# Reading a NadR binding site, one swap at a time

A tyrosine in a loop is the most distinctive feature of this site. Its ring offers a broad greasy face, its hydroxyl can form hydrogen bonds, and the loop around it exposes backbone that a binder can also reach. Beside it lies a greasy surface built from strands and helices.

The target is the transcription repressor NadR from Eubacteriales, and the binder is a small helical protein of 80 residues. Structures and outcomes alike are computed: each effect comes from comparing the interface scores a structure prediction model gives, not from an experiment. Whether any of these designs really binds is unknown.

Target sequence: MVFCFLARTENLTSGEKLQRNVCGMGIIMNGEERREKLVELLKNTESPLSGTRLSRLLHVSRQVIVNDIALLRAANVDILSTNRGYLLSVPVSSTRIFKVCHATEDFEREMQTIIDAGGKIQDIIIEHPVYGRISAPLEIYSRNDIVKFKEKMQSGNAVPLCDITSGVHYHTILAYSDEILDDVAAALKSNGFLLS

Starting binder sequence: SKKFSLRLGLRIARRMKKLHGGDPEILKLLDELEKNINDEKKFVKIFMKILKLIAKKHPEEADIVKFIEFIIMIQFLKNQ

The two are predicted to dock like this:
Amino acid sequence: MVFCFLARTENLTSGEKLQRNVCGMGIIMNGEERREKLVELLKNTESPLSGTRLSRLLHVSRQVIVNDIALLRAANVDILSTNRGYLLSVPVSSTRIFKVCHATEDFEREMQTIIDAGGKIQDIIIEHPVYGRISAPLEIYSRNDIVKFKEKMQSGNAVPLCDITSGVHYHTILAYSDEILDDVAAALKSNGFLLS
Amino acid sequence: SKKFSLRLGLRIARRMKKLHGGDPEILKLLDELEKNINDEKKFVKIFMKILKLIAKKHPEEADIVKFIEFIIMIQFLKNQ
């Protein structure tokens, strides 16, 4: 049985447009279209996809998949390699504001607690009775960011927040899921930092 | 980034003007600050002058002045 994809009533005006529509049937994809499809496959999976599986799904060799992964990584697509295949690092999709209280010397340990639980620290917020709400970005997303922050602060001997609000402040925390934000809350609570 | 730091600084400066704009010495520096929004180095220098003056004239605000200096330093560190 021969399916003729019917441009008979559609706005297909040239062979170039018709070839693009036929490409959507999986007959021909250029490298950019294939890489977009590769990302979509990784977005829609709950488990790693092997190079073999991806080569089968995209109708290319495994070497083409390896090269596509390398090109995507060079384009800052965060793809993880595991023993079972490739995963897309899921973009942060959840945010929550945590109210915390601790002494100045605990700030590093608080940041480590949040990061180790899977949270990303977007900012610091205080509510001052005279100045109102004041917020500043921190953008501490890794242990390496904590190290860089600590090194620069030691050179300046900055006065931390706890003297202003008796240690009470807020963080906007980013995470890949609400379940991770629950883990952050539990870690902050077990360390005695969480107020709400 | 330079735009990000400037936006935060201007928001705090508006708050300082609301609170202390009745003081001619502080108001003069706040007006000078606004004239220098396109020169980050000069803007920060004037901003620090205002903070020192507020802490001197209003010792009860010394702690919030220290916090504001801290957030300015964070912004400066992130741009390096």
């Amino acid at each position: 049985m021969v399916f003729c994809f019917l441009a008979r009533t559609e706005n297909l005006t040239s062979g170039e447009k018709l070839q693009r529509n036929v490409c959507g049937m999986g007959i021909i994809m250029n490298g950019e279209e294939r890489r977009e499809k590769l990302v979509e496959l990784l977005k829609n999976t709950e488990s790693p996809l092997s190079g073999t599986r991806l080569s089968r799904l995209l109708h290319v060799s495994r070497q083409v998949i390896v090269n596509d992964i390398a090109l995507l990584r060079a384009a800052n697509v965060d793809i993880l390699s595991t023993n079972r295949g490739y995963l897309l690092s899921v973009p942060v999709s959840s945010t929550r504001i945590f109210k915390v209280c601790h002494a100045t010397e605990d700030f590093e340990r608080e940041m480590q607690t949040i990061i180790d639980a899977g949270g990303k620290i977007q900012d610091i917020i205080i509510e001052h009775p005279v100045y109102g709400r004041i917020s500043a970005p921190l953008e501490i997303y890794s242990r390496n960011d904590i190290v860089k922050f600590k090194e620069k602060m030691q050179s300046g001997n900055a006065v931390p927040l706890c003297d202003i609000t008796s240690g009470v402040h807020y963080h906007t925390i980013l995470a890949y899921s609400d379940e991770i934000l629950d883990d952050v809350a539990a870690a902050l609570k077990s360390n005695g930092f969480l107020l709400s | 980034s330079k735009k990000f730091s400037l936006r935060l600084g201007l928001r705090i400066a508006r708050r300082m003007k609301k609170l202390h704009g009745g003081d001619p010495e502080i108001l003069k520096l706040l007006d000078e600050l606004e004239k220098n929004i396109n020169d980050e180095k000069k803007f920060v220098k004037i901003f620090m002058k205002i903070l020192k003056l507020i802490a001197k004239k209003h010792p009860e605000e010394a702690d919030i002045v220290k916090f504001i200096e801290f957030i300015i330093m964070i912004q400066f560190l992130k741009n390096q």

The tyrosine is the target's Tyr131. In the starting model, the binder meets it with Arg15 and Leu19 from helix 1, and with Glu61, Ile64 and Ile68 from helix 4. Further along helix 4, Phe67, Phe70, Ile71 and Ile74 cover greasy target residues, while Lys78 pairs with the target's Glu139. Each step below changes one or two binder residues and is compared with the reference, meaning the best design so far.

## Methionine in place of Phe67

Phe67 sits on helix 4 of the binder, where its ring rests against the target's Ile126, Leu161 and Ile164. Should we prioritize methionine in place of Phe67 when choosing which binders to make?

Yes, prioritize it: binding is predicted to rise, and the swap joins the reference. Met67 keeps only Ile126 of the three contacts, but the whole pose shifts, and the binder's Arg11 now hydrogen-bonds to the backbone of Tyr131 and Arg133. A slimmer, more flexible side chain may let the helices settle differently, though the contacts at position 67 alone don't explain the gain.

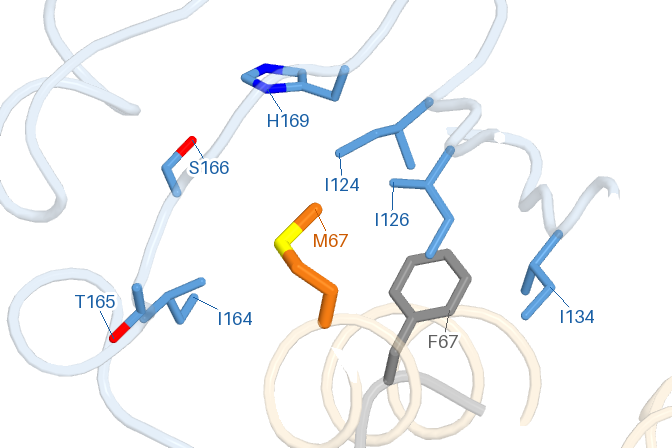
Methionine (orange) in place of Phe67 (gray), with target residues (blue) including Ile126, Ile164 and His169. These views use one predicted model apiece and draw its polar contacts as dashes; the text goes by what most predictions agree on, which may be fewer bonds.

## Glutamine in place of Glu69

Glu69, also on helix 4, only grazes the target's Val159. What's the verdict on glutamine here, which removes the negative charge but keeps a similar size?

Neutral: predicted binding is about unchanged, and the reference stays as it was. Gln69 has no lasting contact with the target. With so little touching at this position before or after, the charge probably has little to act on.

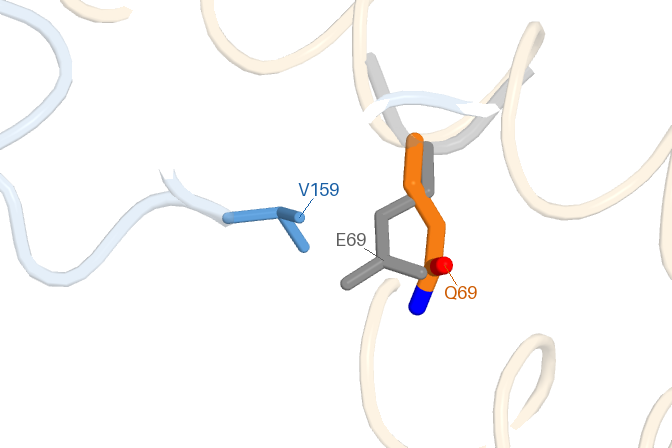
Glutamine in place of Glu69, near the target's Val159.

## Phenylalanine in place of Leu8

Leu8 is on helix 1, lying against the target's Ile134. Is binding better after phenylalanine takes its place, or not?

Not. It is predicted to be far worse, and the swap is dropped. Phe8 still meets Ile134, yet contacts are lost over on helix 4: Ile74 with Met153, Gln75 with Ala136, and Leu77 with Gly156. The larger ring may be too bulky for this spot, costing the binder its fit elsewhere.

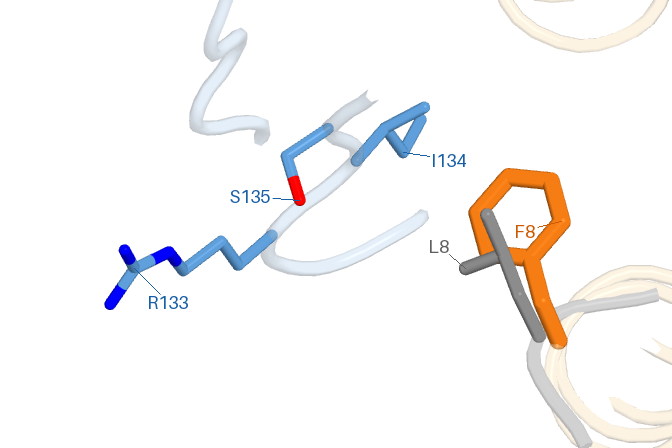
Phenylalanine in place of Leu8, with the target's Arg133, Ile134 and Ser135.

## Phenylalanine in place of Met16, arginine in place of Lys66

This step makes two swaps. Met16, on helix 1, rests against Tyr131, while Lys66, on helix 4, just brushes the target's Thr165. Would the binder attach to the target better with both changes than before?

No, about as before, by prediction, and neither swap is kept. Phe16 still lies against Tyr131, and Arg66 makes only a marginal contact, now with Asp163. Both swaps preserve the general character of the side chain, greasy for greasy and positive for positive, which may be why little changes.

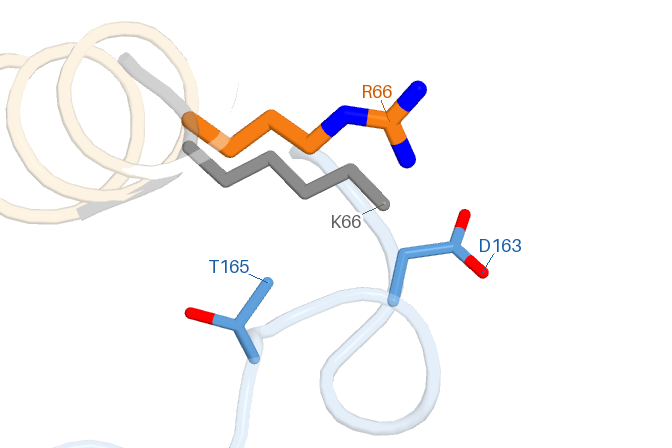
Arginine in place of Lys66, near the target's Asp163 and Thr165.

## Arginine in place of Leu19

Leu19 sits on helix 1 and touches the target's Val130, next door to Tyr131. If arginine replaces it, in which direction does binding move?

Upward: binding is predicted to improve, and Arg19 becomes part of the reference. The new side chain still lies against Val130. Elsewhere, Arg11 loses its hydrogen bond to the backbone of Tyr131, and Leu77 loses Gly156. The listed contacts therefore don't account for the gain; they show only that a long, charged side chain can be accommodated here.

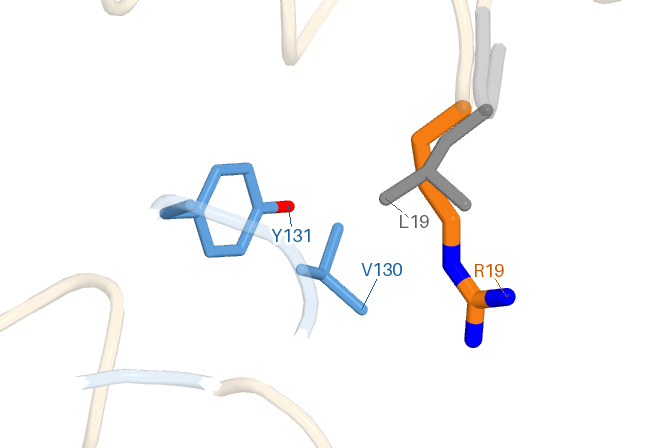
Arginine in place of Leu19, beside the target's Val130 and Tyr131.

## Tryptophan in place of Ile68, leucine in place of Met73

Ile68 is on the face of helix 4 that meets Tyr131 and Ile134. Met73, farther along the same helix, lies against the target's Met153 and Ala158. Should this double swap be a priority among the binders to make?

No, deprioritize it: predicted binding falls far below the reference, which stands. The model doesn't settle on a trustworthy arrangement, so there are no new contacts to interpret. Tryptophan is much larger than isoleucine and may not fit, but the two swaps were made together and the blame can't be divided between them.

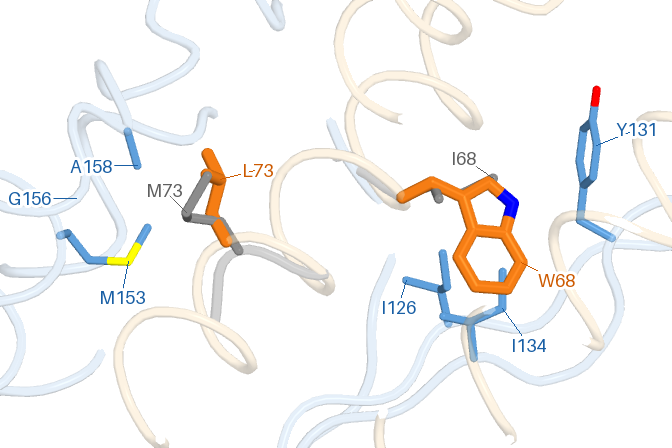
Tryptophan in place of Ile68 and leucine in place of Met73, laid onto the earlier design's pose, with target residues including Tyr131, Ile134 and Met153.

## Methionine in place of Leu77

Leu77 lies near the end of helix 4. Its side chain covers the target's Lys152 and Met153, and its backbone hydrogen-bonds to Lys152. What's the verdict on methionine?

Neutral, with predicted binding about the same, so leucine stays. Met77 still covers Lys152 and Met153, though the backbone hydrogen bond is no longer seen, and Met73 and Ile74 both lose touch with Met153. One flexible, greasy side chain appears to stand in reasonably well for another.

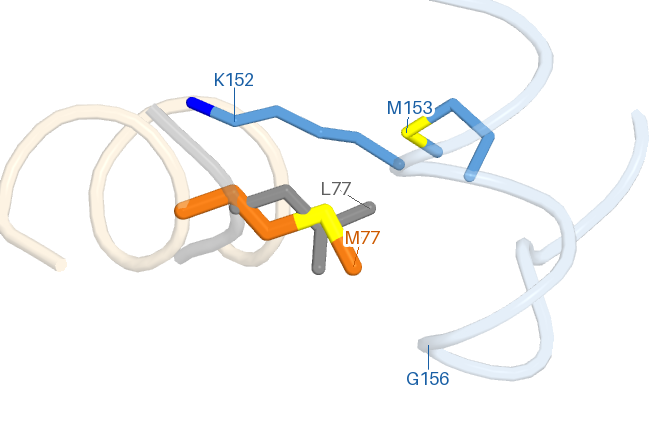
Methionine in place of Leu77, with the target's Lys152, Met153 and Gly156.

## Glutamate in place of Leu77

The same position now receives a negative charge. Leu77 still starts from its cover of Lys152 and Met153 and its backbone bond to Lys152. Is binding better with glutamate, or not?

It's worse, and by a large margin in the prediction, so the reference keeps Leu77. Glu77 has only a faint contact with Lys152, despite the opposite charges. Met67 also loses His169, and Phe70 loses Phe107 and Ile124. A charged side chain is likely a poor replacement for greasy cover here.

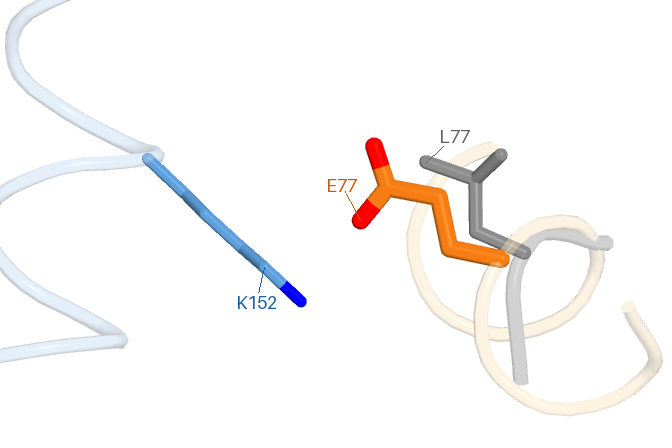
Glutamate in place of Leu77, near the target's Lys152, with the old binder laid onto the new pose.

## Lysine in place of Phe70

Phe70 reaches more of the target than most binder residues do: Phe107, Ile124, Phe149, Met153 and Leu161. With lysine there instead, does the binder attach to the target better than before?

No, it is predicted to attach far less well, and Phe70 remains. The pose shifts, and Lys70 lies only against Val159. Leu8 loses Ile134, Met67 loses His169, and Ile71 loses Ile126. The likely reason is simple: a charged chain can't replace an aromatic ring among so many greasy neighbors.

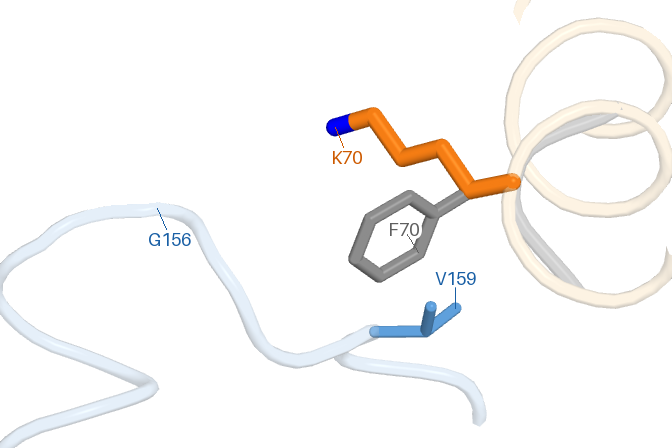
Lysine in place of Phe70, near the target's Gly156 and Val159, with the old binder laid onto the new pose.

## Tryptophan in place of Phe70, threonine in place of Ile71

Here Phe70, with its five greasy partners, changes along with its neighbor. Ile71 rests against the target's Ile126, Ile134, Ser135 and Ala136. Which way does binding go with both swaps in place?

Downward: binding is predicted to deteriorate, and neither swap is adopted. Surprisingly, Trp70 and Thr71 keep every one of those contacts. Asp63 even gains a hydrogen bond to the backbone of Ser166, while Leu77 loses its backbone bond to Lys152. The contacts don't explain the drop, and the pair can't be untangled.

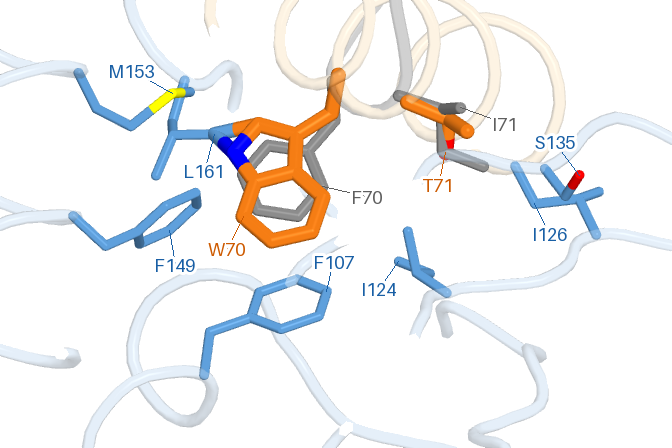
Tryptophan in place of Phe70 and threonine in place of Ile71, with target residues including Phe107, Ile126, Phe149 and Met153.

## Glutamine in place of Leu8, glycine in place of Glu69

Leu8 returns, still lying against Ile134, and this time gives way to a polar side chain. Glu69, which has no lasting contact with the target in the reference, becomes glycine. Are these two swaps, taken together, worth prioritizing?

Yes: binding is predicted to rise, and both are carried forward. Gln8 stays against Ile134 and adds a hydrogen bond to the backbone of Ser135, while Gln75 loses its own bond there. Gly69 touches nothing. The new bond at position 8 is a plausible contributor, but no variant tests either swap alone.

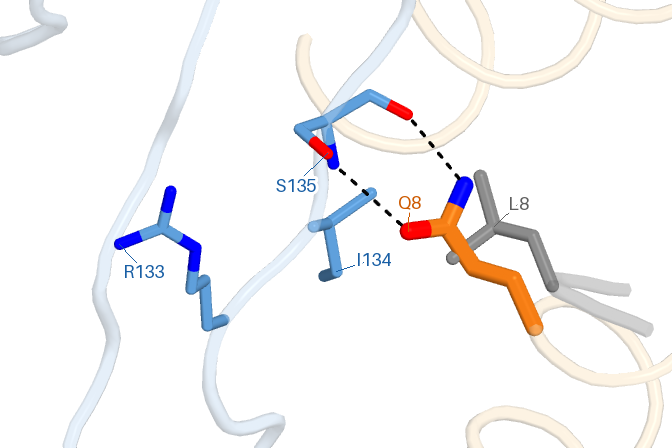
Glutamine in place of Leu8, with the target's Arg133, Ile134 and Ser135.

## Lysine in place of Ile68

Ile68 is still set against Tyr131 and Ile134. What's the verdict on lysine in its place?

Unfavourable, with much weaker predicted binding, so isoleucine stays. Again the model offers no arrangement firm enough to read contacts from. Placing a positive charge where a greasy side chain met greasy partners is the probable problem.

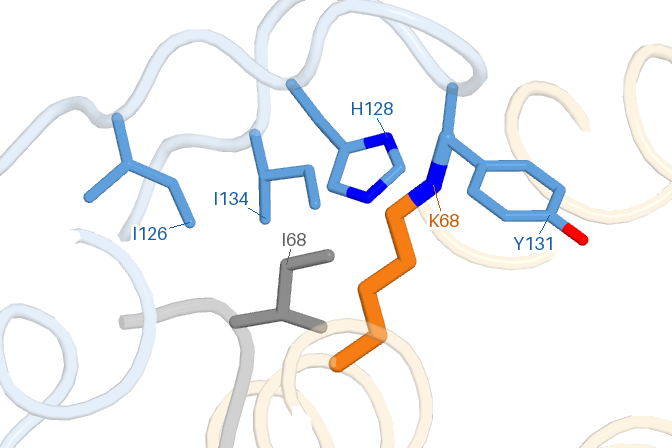
Lysine in place of Ile68, with the target's Ile126, His128, Tyr131 and Ile134.

## Valine in place of Ile12

Ile12, on helix 1, also lies against Ile134. Valine is the same kind of side chain, slightly shorter. Is binding better for it, or not?

Not better; it is predicted to be about unchanged, and the reference keeps Ile12. Val12 still meets Ile134, so the small loss of bulk seems to matter little.

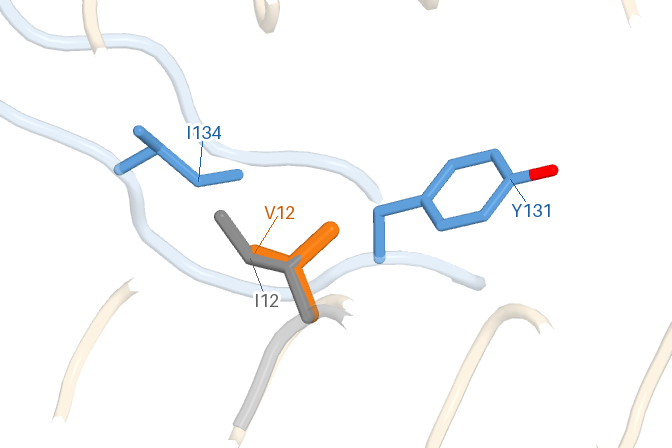
Valine in place of Ile12, near the target's Tyr131 and Ile134.

## Aspartate in place of Ser5

Ser5, near the start of helix 1, has no lasting contact with the target. Does adding a negative charge here help the binder attach?

No, it attaches about as before, according to the prediction, and serine stays. Asp5 makes no lasting contact either. Farther away, Met73 gains Val159, while His20 loses its hydrogen bond to Tyr131. The position is probably too remote for its charge to count for much.

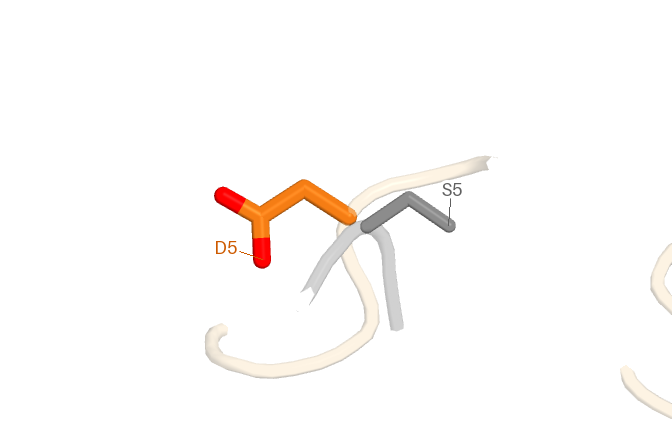
Aspartate in place of Ser5, with no target residue close enough to be drawn.

## Tyrosine in place of Phe76

Phe76 is on helix 4 but has no lasting contact with the target. Tyrosine keeps the ring and adds a hydroxyl. In which direction does binding change?

In neither, as far as the prediction shows, so Phe76 remains. Tyr76 makes no lasting contact, which leaves the added hydroxyl with no visible role at the interface.

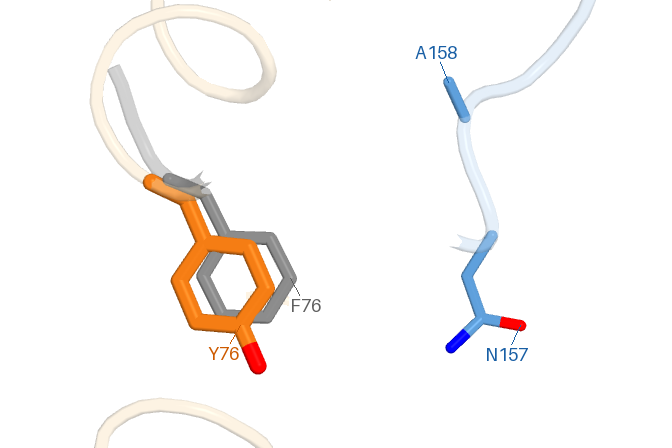
Tyrosine in place of Phe76, near the target's Asn157 and Ala158.

## Leucine in place of Ile68

This is the gentlest change at position 68: leucine has the same atoms as isoleucine, branched differently. Ile68 touches Tyr131 and Ile134. Should leucine be prioritized?

No, deprioritize it: binding is predicted to fall, and isoleucine is retained. Leu68 keeps Tyr131 but exchanges Ile134 for Ile126. Asp63 loses its hydrogen bond to Thr165, and Ile74 loses Met153. Shape seems to matter here as well as greasiness.

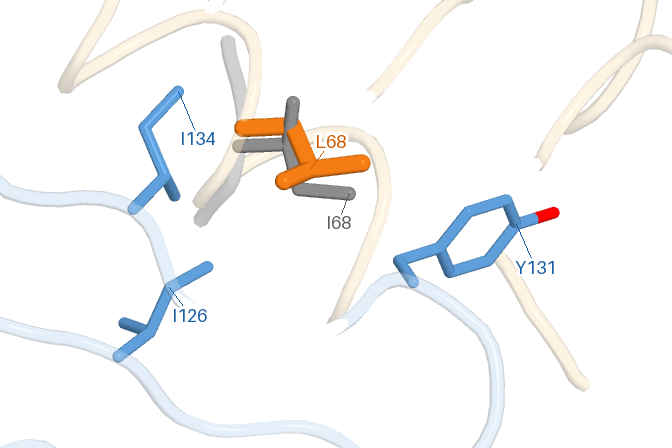
Leucine in place of Ile68, with the target's Ile126, Tyr131 and Ile134.

## The best design

The best design is therefore the reference left after the glutamine and glycine step. It differs from the start by Gln8, Arg19, Met67 and Gly69, and is predicted to bind far better than the starting design.

Final binder sequence: SKKFSLRQGLRIARRMKKRHGGDPEILKLLDELEKNINDEKKFVKIFMKILKLIAKKHPEEADIVKMIGFIIMIQFLKNQ

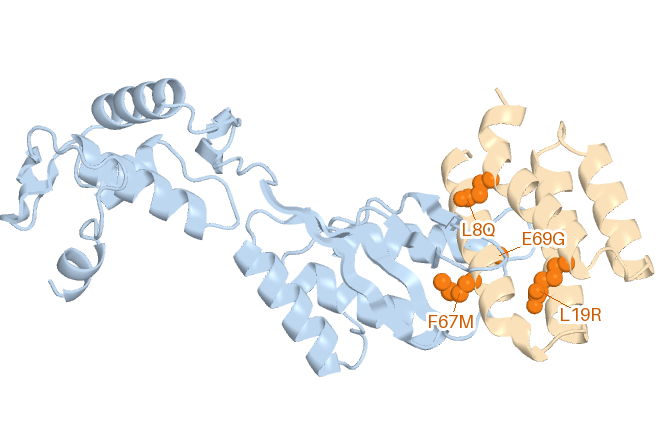
The whole final complex, with the target in pale blue, the binder in pale orange and the changed side chains as orange spheres.

## What this target wants from a binder

The predictions favor a greasy stripe along helix 4. Position 68 is the strictest: isoleucine, against Tyr131 and Ile134, outranks leucine and lysine, and also tryptophan, though that was tried only alongside another swap. Position 70 wants phenylalanine among Phe107, Ile124, Phe149 and Met153. Lysine is strongly disfavored there, and tryptophan fared worse in company with a change at 71. Position 77 wants a greasy, flexible side chain over Lys152 and Met153; leucine and methionine are about equal, and glutamate is to be avoided. At position 67, methionine is preferred to phenylalanine.

Helix 1 plays by different rules. Position 8 should avoid phenylalanine and appears to welcome glutamine, which can reach the backbone of Ser135, although that gain was shared with glycine at 69. Arginine is preferred to leucine at 19, beside Val130. Position 12 accepts isoleucine or valine against Ile134.

Polar contacts frame the greasy center in the final model: Glu61 and His20 hydrogen-bond to Tyr131, Arg11 and Arg15 to nearby loop and strand backbone, and Lys78 pairs with Glu139. None of these five was varied, so their worth is untested. Positions 5 and 76, which have no lasting contact with the target, tolerated the swaps tried and look like poor places to seek large gains.